# Editing an antibody against a bacterial NADH dehydrogenase

The target is a bacterial NADH dehydrogenase, or possibly one domain of it. The site is a largely helical surface with adjoining loops, where aromatic and aliphatic side chains lie among lysines and arginines.

Target sequence: MIVKVCTGKTCSSRFSPYILKRILAEKAKYDTKNKSTIEECGCQGSCKTGPVIVIDGTLTDRMDPIKASNLYLERLKKKS

The binder is an antibody Fv, which starts as: VH: EVQLVESGGGLVQPGGSLRLSCAASGFTFSDYFMSWVRQAPGKGLEWVSVIRPGGKTGYADSVKGRFTISRHNSKNTLYLQMNSLRAEDTAVYYCARDRYGLDVWGQGTTVTVSS VL: DIVMTQSPSFLSASVGDRVTITCRASQGIYDMLAWYQQKPGKAPKLLIYAADNLQSGVPSRFSGSGSGTEFTLTISSLQPEDFATYYCQQEGNSLRYTFGQGTKLEIK

Structure prediction before any mutation:
């Protein structure tokens, strides 16, 4: 599972860098079998509706730290 | 057995420079945000700077333009270059792993800026 | 930057007491708040992350609550080893972290 957090300057706001850190922390705690990879990415064309996350090519916008964490953990469980 | 060990503190005159180092072990250093936090004698904690896995950085306003955080991932080492030092920079400087909160701290290294 | 204000700045209590420390953020920060304990001459120790999650190895008498602008650290039954200074810290403002001023807890 490849997770990309959009931290490009246009999409970056108060929370996108924290969303990256939060997902990395969730991975460290729950992805004991190393089934996910967390990356930064540039703008994905949805900057107006950011923060943006892309999981296995599927884009989700209007994220906040709680929504992003929950989405990651839900998708991680489906990969088990 | 995650460990962080700071070094490079000392006595320096105002306007001088120092470089702090933080040696990391027991975890995949390149995967983590890392922060510097300082504490002046008898005072509270003050966050100084952060660097993330991709190399982008953040600074407290009090140090921006004077301090530079950097990392050398193959050496598992975090750095803080401190230039144009002032008396108010006198503190214990802590290196911290920045995960869900600052979950691992070093022992600190003391910087004294005095004539 | 987001200002974090702790209350009280100083607290004296007896072993077995329930202790509550409050932290207020100048802006909403969701749950992006951590609590730290620092004993004299030692580095700080993480107690609580994301407002209400207990860090591994921290005794269960510690708990956190709150979201948005108001947060609370509670010690349900104070122990002699809980003598320390406690700090809250926000992580939300574009990774420009700020700490509260600290709460010094003395045990009678």
């Amino acid at each position: 599972m490849i997770v990309k957090v959009c931290t490009g300057k246009t999409c970056s706001s108060r929370f996108s860098p924290y969303i990256l850190k939060r997902i990395l922390a969730e991975k460290a705690k729950y992805d004991t079998k190393n089934k996910s990879t967390i990356e930064e990415c540039g703008c994905q064309g949805s900057c107006k509706t950011g923060p943006v996350i892309v999981i296995d090519g599927t884009l989700t916008d209007r994220m906040d730290p709680i929504k992003a964490s929950n989405l990651y953990l839900e998708r991680l469980k489906k990969k088990s | 057995e995650v460990q962080l060990v700071e070094s490079g503190g000392g006595l320096v005159q105002p306007g001088g420079s120092l470089r702090l180092s933080c040696a990391a072990s027991g975890f995949t250093f390149s995967d983590y945000f890392m922060s510097w936090v300082r504490q002046a004698p008898g005072k509270g904690l003050e966050w100084v700077s952060v660097i993330r896995p991709g190399g982008k950085t953040g600074y407290a306003d009090s140090v921006k333009g004077r301090f530079t955080i950097s990392r050398h991932n193959s050496k598992n080492t975090l750095y803080l270059q401190m230039n144009s030092l002032r008396a108010e920079d006198t503190a214990v400087y802590y290196c911290a792993r920045d995960r869900y909160g600052l979950d691992v701290w070093g022992q600190g290294t003391t910087v004294t800026v005095s004539s | 930057d987001i200002v974090m204000t702790q209350s009280p700045s100083f607290l004296s209590a007896s072993v077995g007491d329930r202790v509550t420390i409050t932290c207020r953020a100048s802006q909403g920060i969701y749950d992006m708040l951590a609590w730290y304990q620092q004993k004299p001459g030692k580095a700080p120790k993480l107690l609580i992350y994301a407002a209400d999650n207990l860090q591994s190895g921290v005794p269960s008498r510690f708990s956190g609550s709150g979201s948005g602008t108001e947060f609370t650290l509670t010690i349900s039954s104070l122990q002699p080893e809980d003598f320390a200074t406690y700090y809250c810290q926000q992580e939300g403002n574009s990774l420009r972290y700020t700490f509260g001023q600290g709460t010094k807890l003395e045990i009678k």

All structures and binding outcomes here come from computation, with nothing measured at the bench. Numbering runs sequentially along each chain. Antibody residues are marked heavy or light, and unmarked residues belong to the target. Each trial is made on, and compared with, the best design so far, called the parent sequence.

## The light-chain loops and CDR-H3

The first trial changes light alanine 50 to glutamine in CDR-L2 and light serine 94 to asparagine in CDR-L3, for a predicted gain. Light Ala50 has no lasting partner, whereas the longer glutamine reaches Arg22, which heavy Tyr100 leaves for Lys29. Light Asn94 keeps the serine's main-chain hydrogen bond to Arg14 and also rests against that residue, while the backbone of light Gly28 picks up a hydrogen bond to it.

Fuller contact with these arginines plausibly helps, though the credit cannot be divided. Both edits enter the parent sequence.

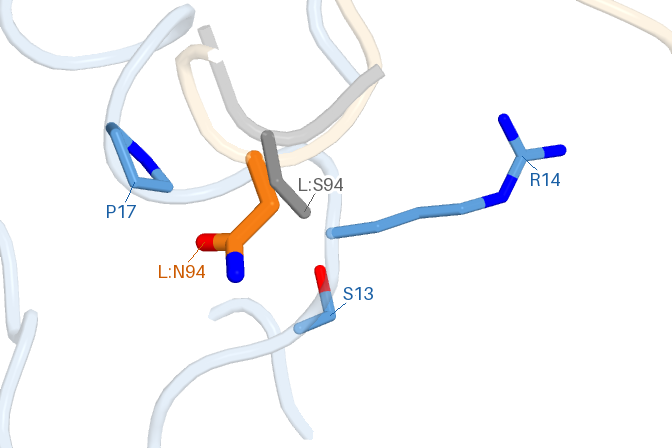
Light serine 94 to asparagine beside Ser13, Arg14 and Pro17, with the old side chain gray, the new one orange and target residues blue. Throughout, dashed lines are the polar contacts of just the one model drawn; some don't hold up in repeat predictions, and the text doesn't count them.

Next come heavy tyrosine 100 to methionine in CDR-H3 and light glutamate 91 to leucine in CDR-L3. The predicted loss is large. Heavy Tyr100 lies along Ala25, Glu26 and Lys29 and hydrogen-bonds to Glu26; methionine lacks the hydroxyl and settles against Tyr18, Lys21, Arg22 and Ala25. Light Glu91 leans on Tyr18 and forms a salt bridge with Lys21, but leucine only grazes them. Either missing polar interaction could be responsible, and neither edit is kept.

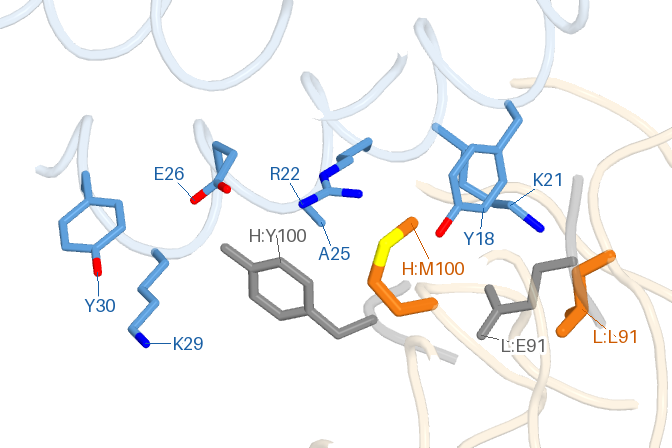
Heavy tyrosine 100 to methionine and light glutamate 91 to leucine, with Tyr18, Lys21, Arg22, Ala25, Glu26 and Lys29.

Changing light glycine 92 to leucine, in CDR-L3, brings a large predicted loss. The glycine sits just within reach of Arg14, Phe15 and Tyr18. With leucine there, the antibody cannot be placed reliably on the target, so there are no new contacts to read. A bulky, branched hydrocarbon may simply fit this spot poorly.

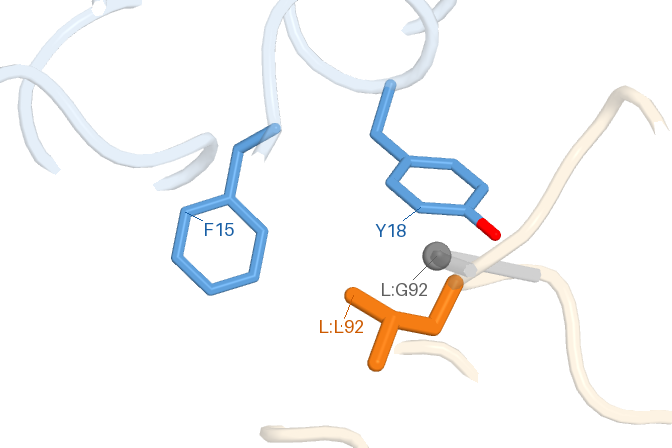
Light glycine 92 to leucine, near Phe15 and Tyr18.

In CDR-L1, light aspartate 31 to alanine gives a large predicted loss. The aspartate pairs with the charge of Arg22 and touches Ile66, while the alanine variant has no dependable binding geometry. Since this edit stands alone, the aspartate evidently matters, most likely through a salt bridge that a methyl group cannot supply.

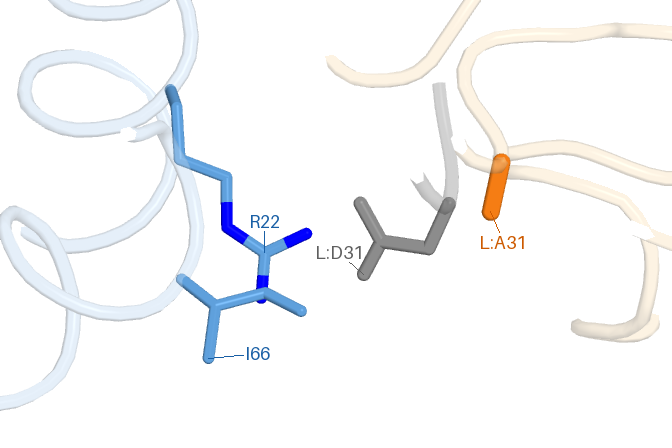
Light aspartate 31 to alanine, with Arg22 and Ile66.

## CDR-H1 and CDR-H2, facing Leu20 and Glu40

Heavy phenylalanine 33 to leucine, in CDR-H1, produces a large predicted loss. The ring covers Leu20, Lys21 and Leu24; leucine retains Lys21 and Leu24 but misses Leu20, and the antibody shifts. Heavy Tyr32 now meets Ala28 and heavy Arg52 meets Leu24, but heavy Pro53 leaves Leu24, heavy Asp98 loses its packing against Lys21, and heavy Arg99 approaches the like charge of Lys29. Hydrophobicity alone seems insufficient here, as though the patch needs the breadth of the ring.

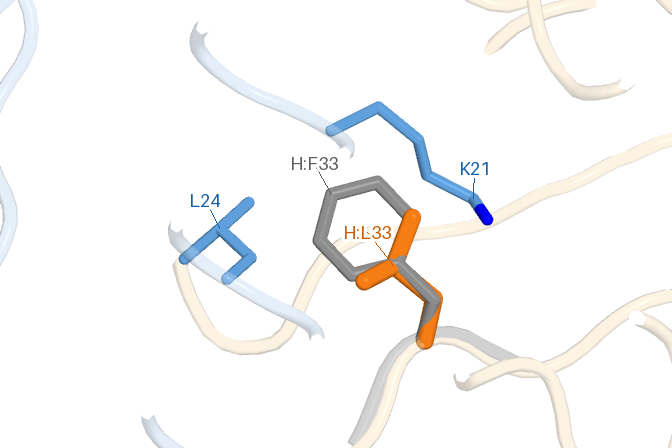
Heavy phenylalanine 33 to leucine beside Lys21 and Leu24, with the old binder superposed on the new pose.

The CDR-H2 edit heavy arginine 52 to isoleucine yields a predicted gain. It gives up a salt bridge to Glu40, and the isoleucine only brushes Leu20 and Glu40. Nearby, however, heavy Lys56 gains hydrogen bonds to Thr7, including its backbone. Further off, light Tyr30 loses Ile66 and light Tyr97 loses its hydrogen bond to Lys21.

The benefit may be indirect, with a shorter, neutral neighbor letting heavy Lys56 settle against the target. Heavy Ile52 is carried forward.

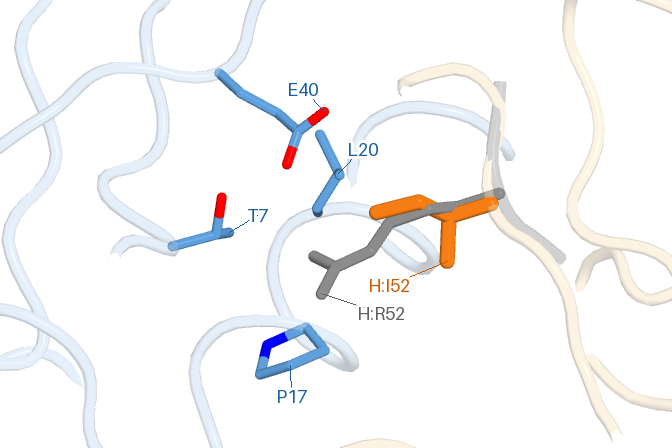
Heavy arginine 52 to isoleucine, among Thr7, Pro17, Leu20 and Glu40.

## The Arg14 edge and the Lys21 helix

Light glycine 28 to aspartate, in CDR-L1, results in a predicted loss. The backbone hydrogen bond to Arg14 disappears, and the aspartate merely skirts Arg14 and Phe15, although light Gln27 gains a hydrogen bond to Arg14. An acid placed near an arginine does not necessarily form a salt bridge. Glycine may allow a backbone shape that aspartate disfavors, and it stays.

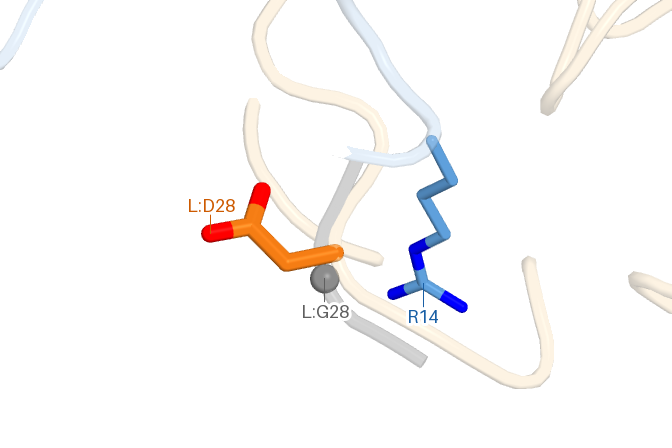
Light glycine 28 to aspartate, next to Arg14.

Pairing heavy aspartate 31 to glutamate in CDR-H1 with light isoleucine 29 to tryptophan in CDR-L1 leads to a large predicted loss. The heavy-chain acid remains marginal, near Leu24 and now Lys27. Light Ile29 hardly reaches Arg14, whereas the tryptophan lies against Phe15.

The antibody moves: light Tyr97 regains its bond to Lys21, but heavy Phe33 leaves Leu24, and heavy Lys56 loses a hydrogen bond to Thr7 and its salt bridge with Glu40. The bulky indole may be what displaces it, though neither edit is tested alone.

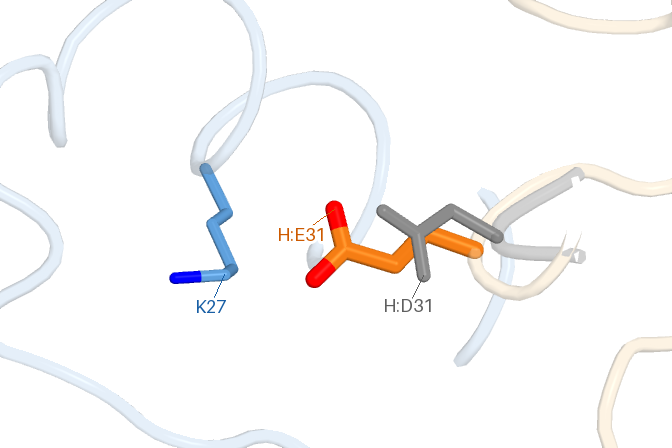
Heavy aspartate 31 to glutamate, with Lys27.

Another trial combines heavy phenylalanine 33 to tyrosine, heavy aspartate 98 to serine and light isoleucine 29 to aspartate. A large predicted loss follows. In the parent sequence, heavy Phe33 spans Pro17, Leu20, Lys21 and Leu24, heavy Asp98 in CDR-H3 forms a salt bridge with Lys21, and light Ile29 is peripheral. The variant gives no trustworthy complex. It could suffer from a hydroxyl on a greasy patch, a missing partner for Lys21, or a charge that disturbs CDR-L1.

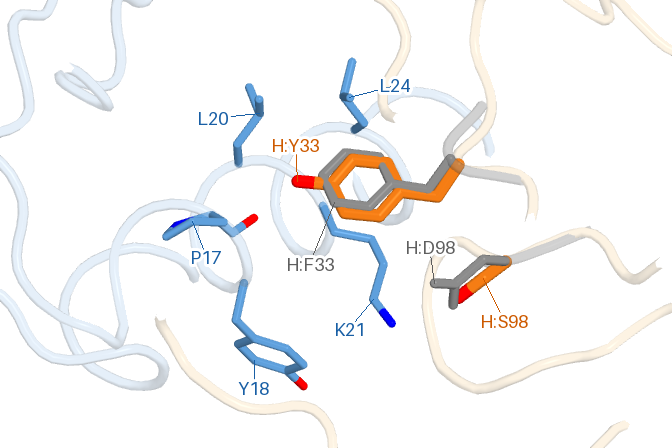
Heavy phenylalanine 33 to tyrosine and heavy aspartate 98 to serine, overlaid on the earlier pose with Pro17, Tyr18, Leu20, Lys21 and Leu24.

Light glutamine 27 to valine, light asparagine 94 to arginine and light tyrosine 97 to glycine together give a predicted loss. Light Gln27 and light Tyr97 have only glancing contact, with Arg14 and Lys21 respectively, and their replacements have none that persists. Light Arg94 gives up the asparagine's packing and main-chain bond with Arg14, hovering near it and Pro17. That is the clearest structural change, perhaps encouraged by repulsion between arginines, but the other edits may contribute.

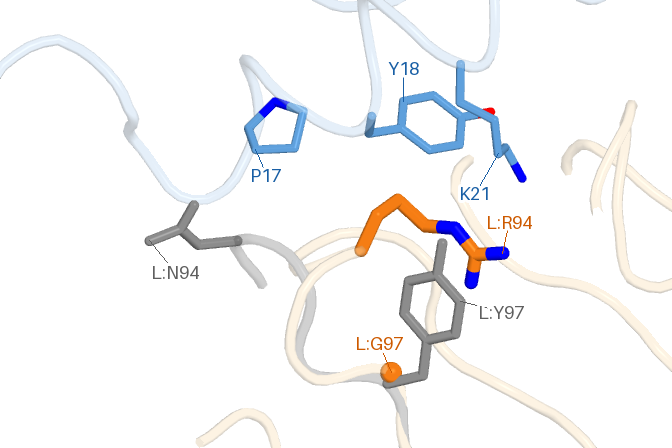
Light asparagine 94 to arginine and light tyrosine 97 to glycine near Pro17, Tyr18 and Lys21, with the old binder fitted onto the new pose.

With heavy phenylalanine 33 to aspartate, heavy aspartate 98 to lysine and light tyrosine 30 to histidine, the predicted loss is large. No convincing placement emerges, so only the old contacts offer clues. A charge replaces the ring over Leu20 and Leu24, a positive side chain replaces a partner of Lys21, and a smaller ring replaces the CDR-L1 tyrosine against Phe15, Asp64 and Pro65. Any of these could be costly.

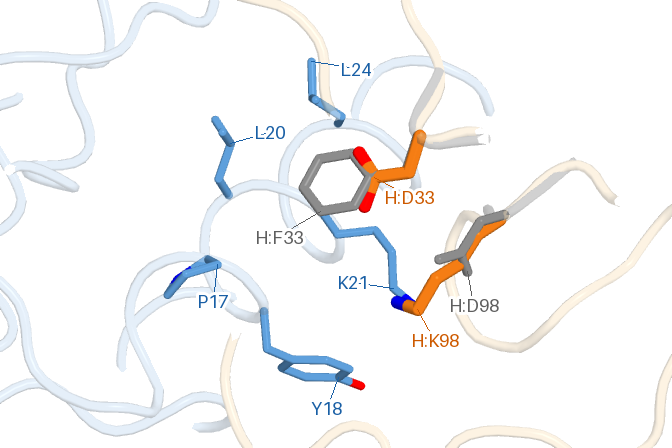
Heavy phenylalanine 33 to aspartate and heavy aspartate 98 to lysine, set on the earlier pose beside Pro17, Tyr18, Leu20, Lys21 and Leu24.

The edits heavy proline 53 to glutamate, heavy aspartate 98 to glutamate and light aspartate 31 to proline amount to a large predicted loss. Beforehand, heavy Pro53 in CDR-H2 rests on Leu24, heavy Asp98 pairs with Lys21 and light Asp31 with Arg22; afterwards the arrangement is too uncertain to interpret. Removing light Asp31 is a likely contributor, given the alanine result. Whether heavy position 98 could accept the longer acid remains open.

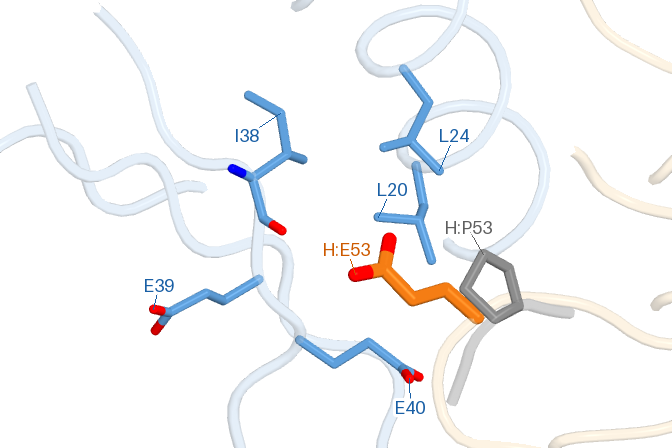
Heavy proline 53 to glutamate, placed on the earlier pose with Leu20, Leu24, Ile38, Glu39 and Glu40.

## CDR-L3 and its neighbors around Tyr18

On its own, light asparagine 94 to proline registers a predicted loss. Proline lies against Pro17 and Tyr18, and light Tyr97 recovers its hydrogen bond to Lys21, but the packing and main-chain bond with Arg14 are gone. Proline has no amide hydrogen and restricts the backbone, which may explain the broken bond. Its new contacts apparently do not compensate.

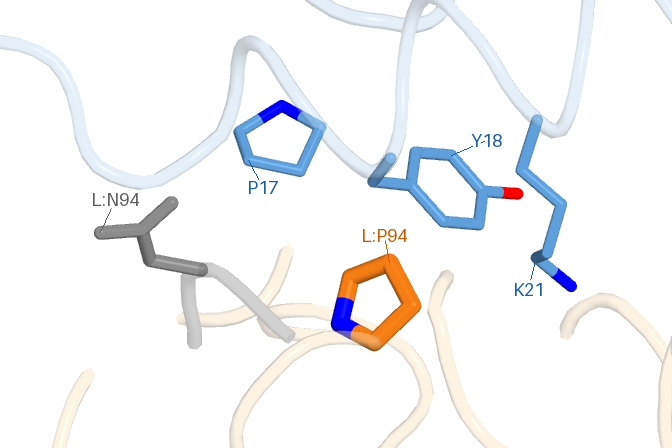
Light asparagine 94 to proline near Pro17, Tyr18 and Lys21, with the old binder aligned to the new pose.

Heavy arginine 99 to tyrosine, light glycine 92 to aspartate and light tyrosine 97 to alanine combine for a predicted gain. In CDR-H3, heavy Tyr99 sits on Ala25 as the arginine does, without bringing a positive charge to this basic helix. Light Asp92 trades the glycine's backbone bond to Arg14 for packing against Pro17 and Tyr18 and a hydrogen bond to the Tyr18 backbone. Light Ala97 sheds only a faint contact with Lys21.

Around them, light Ile2 and light Asn93 meet Phe15, and light Asn94 touches Ser12 while losing its main-chain bond to Arg14. That bond therefore seems dispensable when suitable contacts replace it. Aspartate can accept a hydrogen bond at light position 92 where leucine cannot, which may explain the contrast, although no edit here is isolated. All three join the parent sequence.

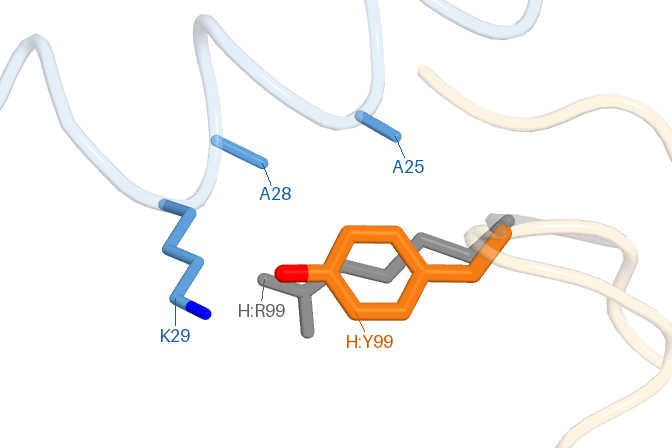
Heavy arginine 99 to tyrosine, with Ala25, Ala28 and Lys29.

A trial of heavy phenylalanine 33 to proline, light tyrosine 30 to aspartate and light aspartate 31 to glycine returns a large predicted loss. It removes the aromatic cover over Leu20 and Leu24, the ring against Phe15 and Pro65, and the salt bridge to Arg22, leaving no credible model of the complex. This agrees with the single edits at heavy Phe33 and light Asp31 but says little about light Tyr30 itself.

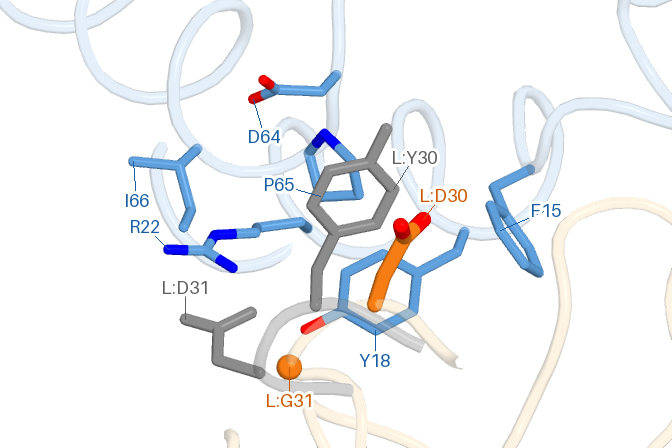
Light tyrosine 30 to aspartate and light aspartate 31 to glycine, overlaid on the earlier pose with Phe15, Tyr18, Arg22, Asp64, Pro65 and Ile66.

Light tyrosine 49 to lysine, in the framework, comes with light glutamate 91 to leucine, and the outcome is a large predicted loss. Light Tyr49 only skims Lys29, and the lysine finds no stable partner. Light Leu91 contacts Phe15 in place of Tyr18 and Lys21, with the antibody docked differently. Both trials containing this leucine fare badly, which points toward the lost Lys21 salt bridge, though each carries another edit.

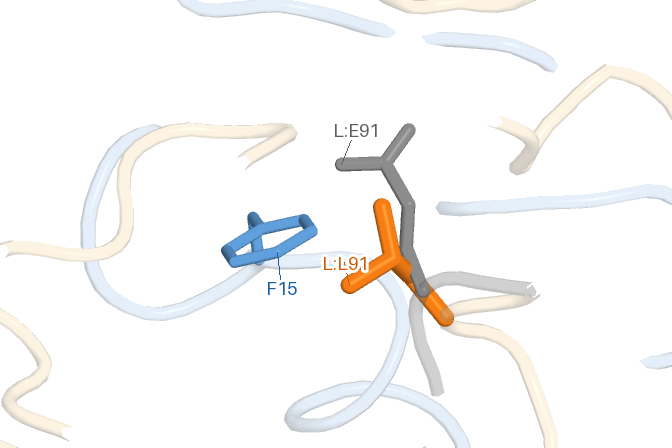
Light glutamate 91 to leucine beside Phe15, with the old binder superposed on the new pose.

## The interface as a whole

The best design carries heavy Ile52 and heavy Tyr99, with light Gln50, light Asp92, light Asn94 and light Ala97. It shows a large predicted gain over the start, and its interface is modelled with confidence.

Final sequence: VH: EVQLVESGGGLVQPGGSLRLSCAASGFTFSDYFMSWVRQAPGKGLEWVSVIIPGGKTGYADSVKGRFTISRHNSKNTLYLQMNSLRAEDTAVYYCARDYYGLDVWGQGTTVTVSS VL: DIVMTQSPSFLSASVGDRVTITCRASQGIYDMLAWYQQKPGKAPKLLIYQADNLQSGVPSRFSGSGSGTEFTLTISSLQPEDFATYYCQQEDNNLRATFGQGTKLEIK

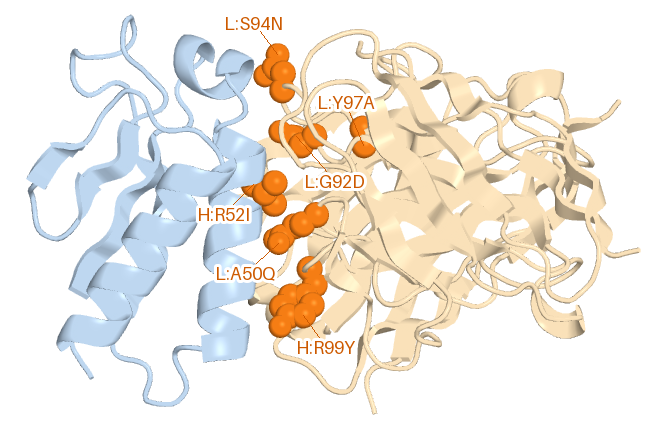
The whole final complex, with the target pale blue, the binder pale orange and side chains that differ from the start as orange spheres.

The predictions favor acids facing the target's basic helix: light Asp31 for Arg22, and heavy Asp98 and light Glu91 for Lys21. They also favor a phenylalanine at heavy position 33, spread over Pro17, Leu20, Lys21 and Leu24. Single edits support light Asp31 and heavy Phe33 most directly. The case for the other acids rests on contacts and combined edits, as does that for the rings of heavy Tyr100 along the helix and light Tyr30 against Phe15 and Pro65.

Around this core, the preferred designs have uncharged side chains in place of arginine at heavy positions 52 and 99, amides at light positions 50 and 94, and a small hydrogen-bond acceptor at light position 92. Of these, only heavy Ile52 is introduced alone. The predictions argue against leucine at light position 92, aspartate in place of light Gly28 and proline at light position 94, and strongly against giving up the phenylalanine ring or the acids that meet Lys21 and Arg22.